Interviewer: The target is the XisI protein from Cyanophyceae: MDRLEQYRSTLETVLNEHAQLAAQVRAEHPNAPDTPAETIAICDPKTDNYLLITTGWTSKQRIHSILAHFRIINASICIEWNGIENLIEDLIDRGIPATAFLQATAQHPPRSTALQ

The starting nanobody is: QVQLVESGGGLVQAGGSLRLSCAVSGRTISIFNTGWFRQAPGKEREFVAGIRSVGGSTYVADSAKGRFTISRDNAKNSVYLQMDSLKPEDTALYYCAAGGVDDADLIDDPEDYYYWGQGTQVTVSS

Designer: All structures and binding effects here are computed predictions, not measurements.

Interviewer: Numbering each chain sequentially, we begin with S30R/L106V. Binder S30 grazes target E85 and N86, and binder L106 grazes target K60. Does this improve or worsen binding?

Designer: It improves predicted binding, so both substitutions stay. R30, in CDR1, hydrogen-bonds to the backbone of target E85 and N86 and forms a salt bridge with D90. V106, in CDR3, only brushes target Q61. Arginine's reach and charge plausibly suit this acidic patch, though neither substitution is tested alone.

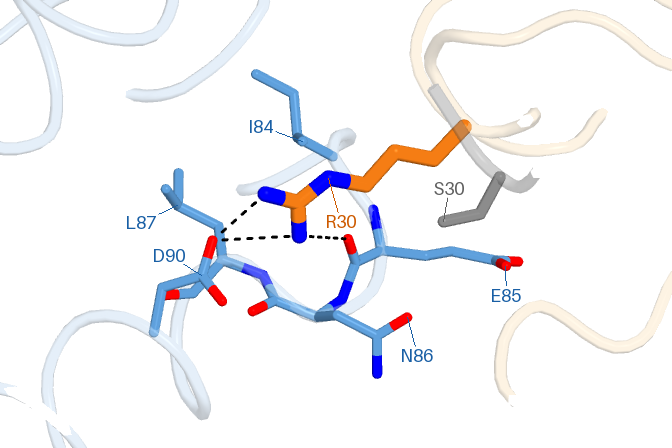
S30R near target E85, N86 and D90, with the old side chain gray, the new one orange and target residues blue. Each close-up shows one of several predicted models, with close polar atoms joined by dashes; the text goes by what most predictions agree on, which may be fewer bonds.

Interviewer: In CDR3, D103 sits near the like-charged target D34, and D105 skims target Q61. What is the expected effect of D103G/D105P?

Designer: Diminished binding is expected, so the mutant is dropped. The G103 backbone hydrogen-bonds to target S65 and P105 rests against target Q61, but binder V101 loses target A22, V25 and R26. The loop probably shifts.

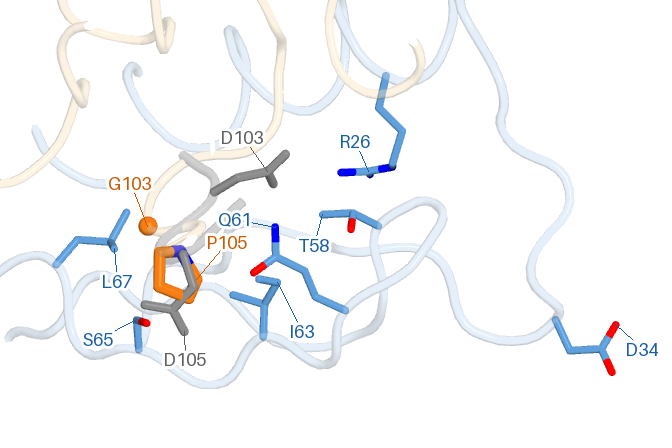
D103G/D105P with target D34, Q61 and S65.

Interviewer: G56, in CDR2, has no stable contact, and binder A104 lightly touches target I63 and S65. Is the binder improved by G56S/A104V?

Designer: It appears not; predicted binding hardly changes, and neither is kept. S56 hydrogen-bonds to target E85 and V104 nestles against target I63 and S65, but binder N74 loses its packing against E85, perhaps offsetting those gains.

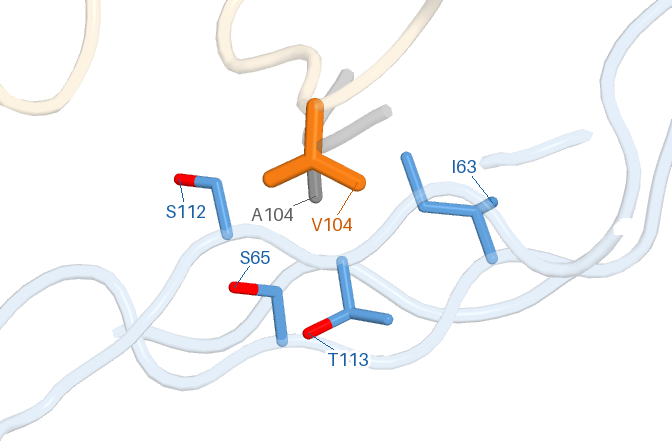
A104V with target I63 and S65.

Interviewer: Does G56S alone, at that same uninvolved glycine, improve or worsen binding?

Designer: Neither; the prediction looks neutral, so glycine stays. Serine again engages target E85 while binder N74 loses packing there, which suggests an even trade.

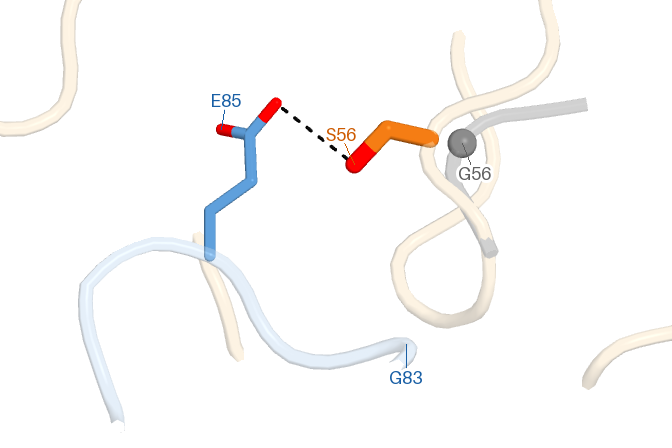
G56S with target G83 and E85.

Interviewer: R30S/G56R removes the arginine holding target E85, N86 and D90 and puts one at the glycine's position. What effect is expected?

Designer: Greatly diminished binding, so it is discarded. No reliable bound arrangement is predicted. Losing R30's contacts may hurt, and R56 may crowd the interface, but their effects cannot be separated.

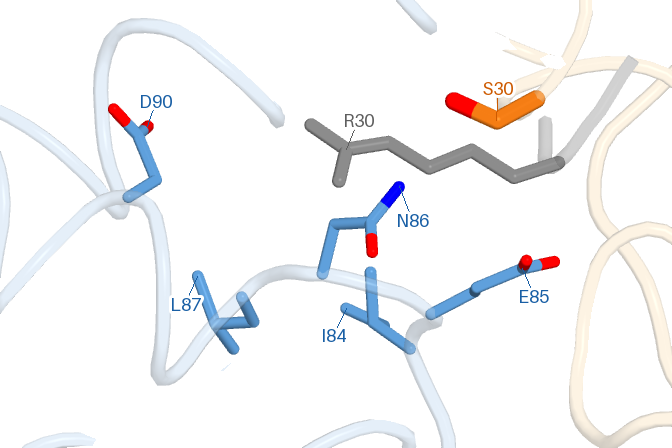
R30S with target E85, N86 and D90.

Interviewer: F32, in CDR1, leans on target V25, while Y115, in CDR3, packs against and hydrogen-bonds to target H29. Is the binder improved by F32Y/Y115M?

Designer: It appears not; predicted binding worsens sharply, and neither is kept. The binder's placement becomes uncertain. A hydroxyl beside a hydrophobic patch, or the loss of a ring against histidine, could be responsible.

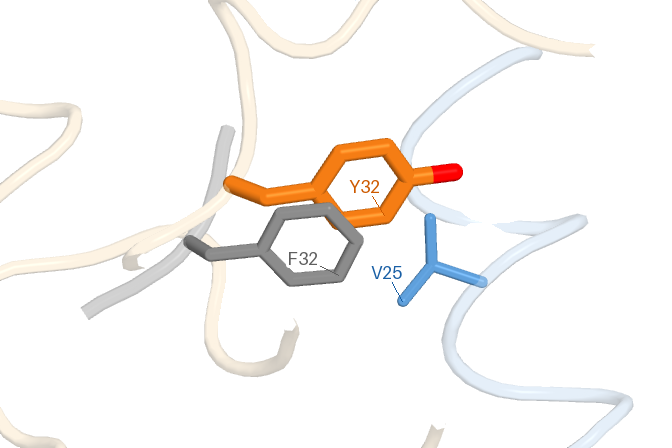
F32Y with target V25.

Interviewer: Binder A104 brushes target I63 and S65, and binder D105 brushes target Q61. Does A104V/D105P improve or worsen binding?

Designer: It improves modelled binding, making this the best design so far. V104 meets target D34, P105 lies against target Q61 and I63, and binder D103 gains a hydrogen bond to target S65. Proline may steady CDR3, although its earlier showing alongside D103G suggests that context matters.

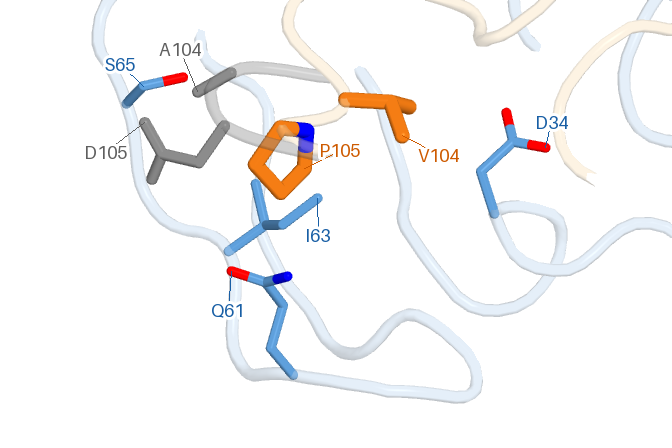
A104V/D105P with target D34, Q61, I63 and S65.

Interviewer: Neither I29, in CDR1, nor binder G56 consistently touches the target. What is expected of I29L/G56S?

Designer: It is expected to enhance binding, and both carry forward. L29 makes no lasting contact, S56 only grazes target E85, and binder D102 loses packing against target T39. The contacts don't explain this gain.

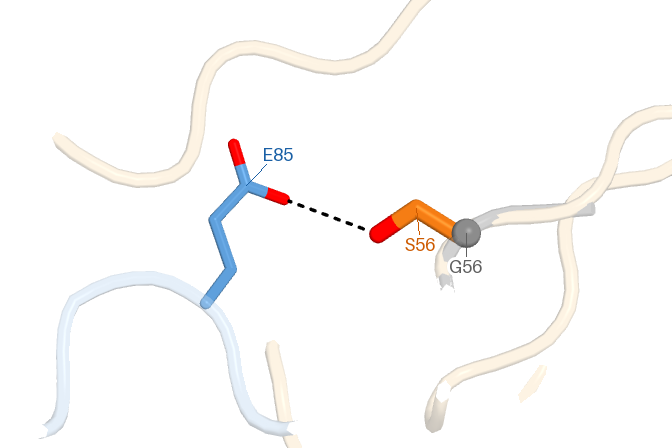
G56S with target E85.

Interviewer: V101, in CDR3, fits against target A22, V25 and R26, with backbone hydrogen bonds to R26 and D34. Is the binder improved by V101L?

Designer: It appears not; predicted binding is far worse, so valine stays. Of those contacts, leucine retains only A22, and binder D112 loses its salt bridge to target K60. Leucine is probably too long for the space.

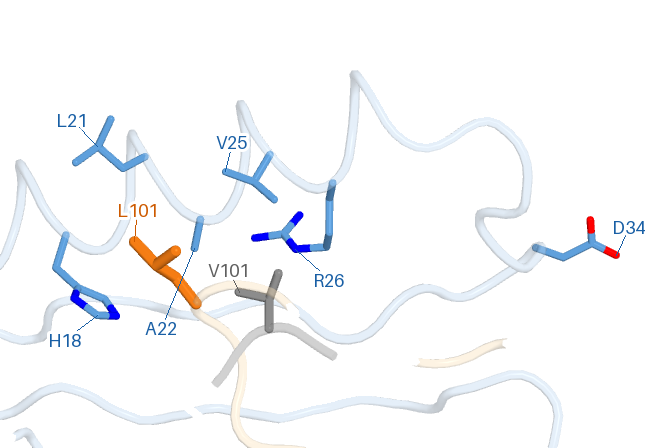
V101L with target A22, V25, R26 and D34.

Interviewer: I31V/V101A shrinks that same valine and CDR1's I31, which rests on target L21 and V25. Does it improve or worsen binding?

Designer: It greatly worsens predicted binding and is dropped. No dependable complex emerges. Trimming both side chains likely leaves too little hydrophobic contact with the target helix.

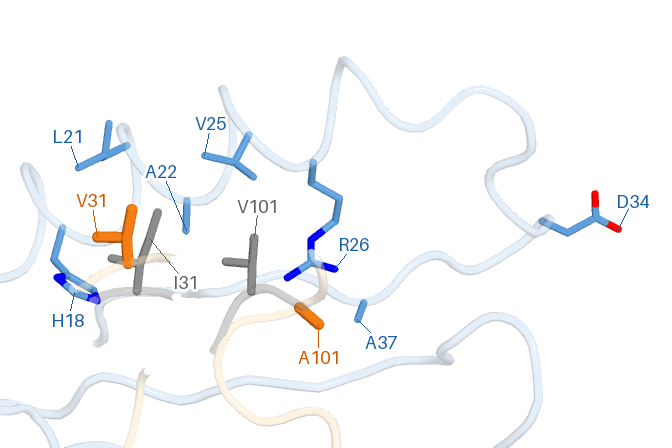
I31V/V101A with target L21, A22 and V25.

Interviewer: Y59, in CDR2, has no regular partner on the target. What is the expected effect of Y59K?

Designer: Essentially none is expected, so tyrosine stays. Binder D102 regains packing against target T39, but lysine finds no partner either, suggesting a peripheral position.

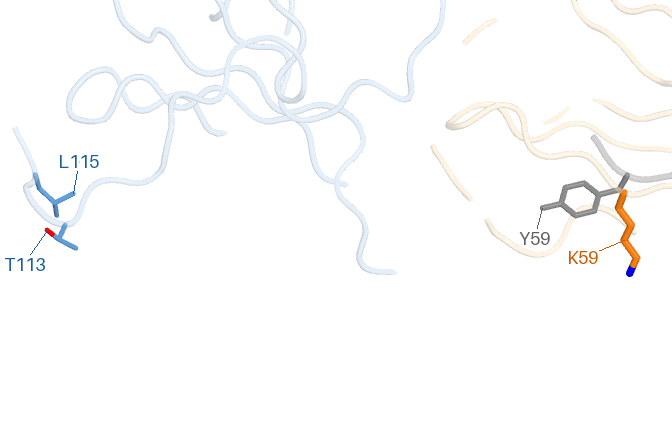
Y59K with target T113 and L115.

Interviewer: R27, in CDR1, touches target V25 and forms a salt bridge with E28. D102, in CDR3, hydrogen-bonds to target H18, T39 and T54 and touches L67. Is the binder improved by R27E/D102G?

Designer: It appears not; computed binding falls steeply, and the mutant is set aside. Its docking is uncertain. E27 may repel target E28, while glycine cannot supply aspartate's side-chain hydrogen bonds.

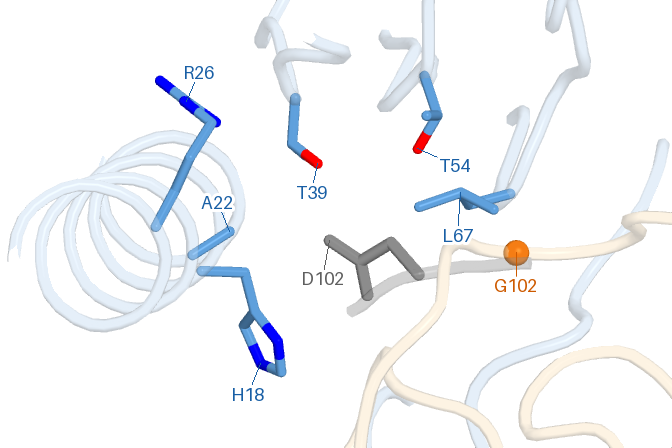
D102G with target H18, T39, T54 and L67.

Interviewer: V101D replaces the valine lying against target A22, V25 and R26. Does it improve or worsen binding?

Designer: It severely worsens predicted binding, so valine remains. The binder has no convincing placement, probably because burying a charge against alanine and valine is costly.

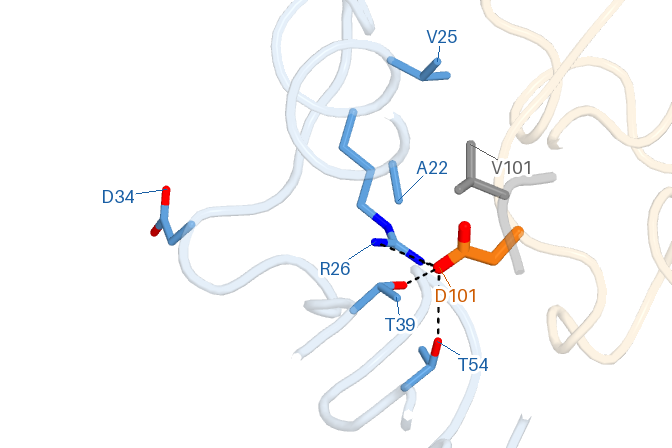
V101D with target A22, V25, R26 and D34.

Interviewer: Binder V104 rests against target D34. What is expected of the reversion V104A?

Designer: Enhanced binding is expected, making this the best design so far. Alanine still touches D34, while binder D102 gains packing against target T39 and loses its backbone bond to T54. Valine's bulk seems unnecessary, hinting that proline drove their earlier joint gain.

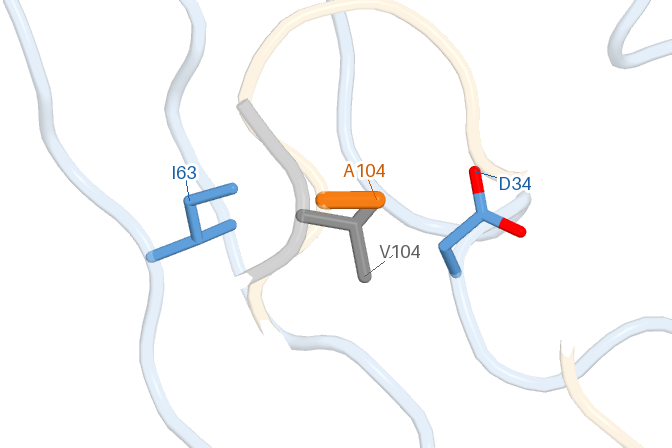
V104A with target D34 and I63.

Interviewer: Binder I31 now contacts target H18, L21 and V25, while binder V106 skims target K60 and Q61. Is the binder improved by I31D/V106F?

Designer: It appears not; predicted binding is much worse, and neither is kept. There is no trustworthy bound structure. Aspartate likely suits the hydrophobic helix face poorly, though phenylalanine's bulk could contribute.

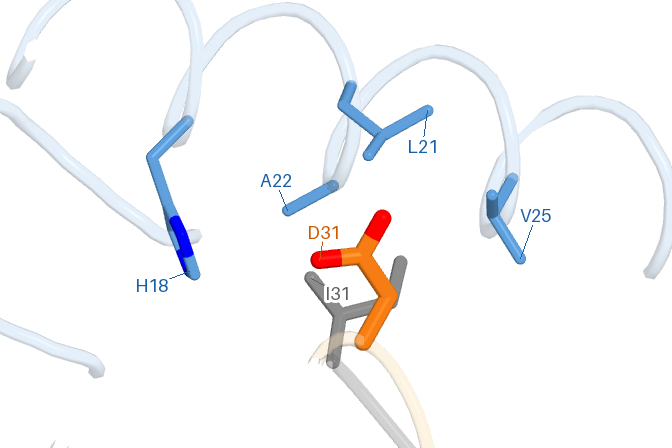
I31D, overlaid on the earlier design's pose, with target H18, L21 and V25.

Interviewer: T28, in CDR1, grazes target L21, and binder Y115 still packs against and hydrogen-bonds to target H29. Does T28P/Y115F improve or worsen binding?

Designer: It greatly worsens modelled binding and is dropped. P28 presses against L21, and F115 touches H29 without the hydrogen bond. Binder R30 and E111 lose packing against target I84 and P33, respectively. The missing hydroxyl or a proline-distorted CDR1 could explain it.

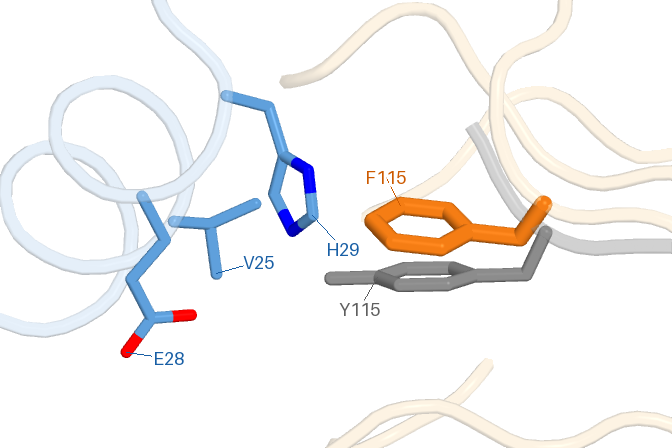
Y115F with target V25, E28 and H29.

Interviewer: Which design is best overall?

Designer: The one carrying I29L/S30R/G56S/D105P/L106V, predicted to bind far better than the start, with a confidently modelled interface: QVQLVESGGGLVQAGGSLRLSCAVSGRTLRIFNTGWFRQAPGKEREFVAGIRSVGSSTYVADSAKGRFTISRDNAKNSVYLQMDSLKPEDTALYYCAAGGVDDAPVIDDPEDYYYWGQGTQVTVSS

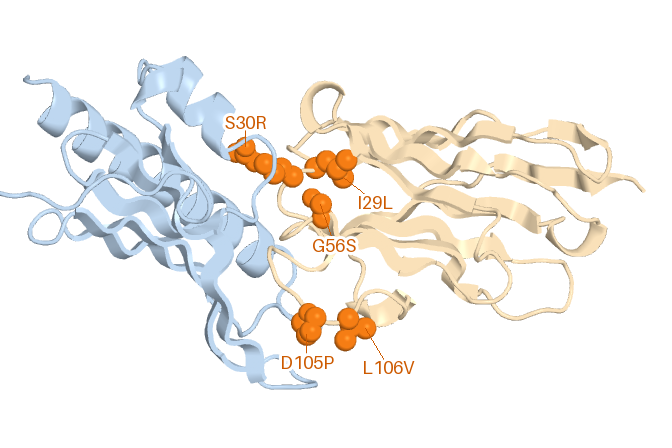
The final complex, with the target pale blue, the binder pale orange and side chains that differ from the start as orange spheres.

Interviewer: What does this target want from a binder?

Designer: The predictions favor hydrophobic side chains, binder I31, F32 and especially V101, against the target helix around L21, A22 and V25. Nearby, they favor binder R27 and R30 facing the acidic target E28 and D90, and binder Y114 and Y115 against target H29.

In CDR3, they favor D102 and D103 hydrogen-bonding to target H18, T39 and S65, followed by a small A104 and a rigid P105. Acidic binder residues 109, 111 and 112 pair with target K60, though no mutant tests them.

They argue most directly against lengthening or charging binder V101. Paired substitutions also caution against shrinking or charging I31, removing either CDR1 arginine, putting glycine at 102 or 103, and replacing Y115.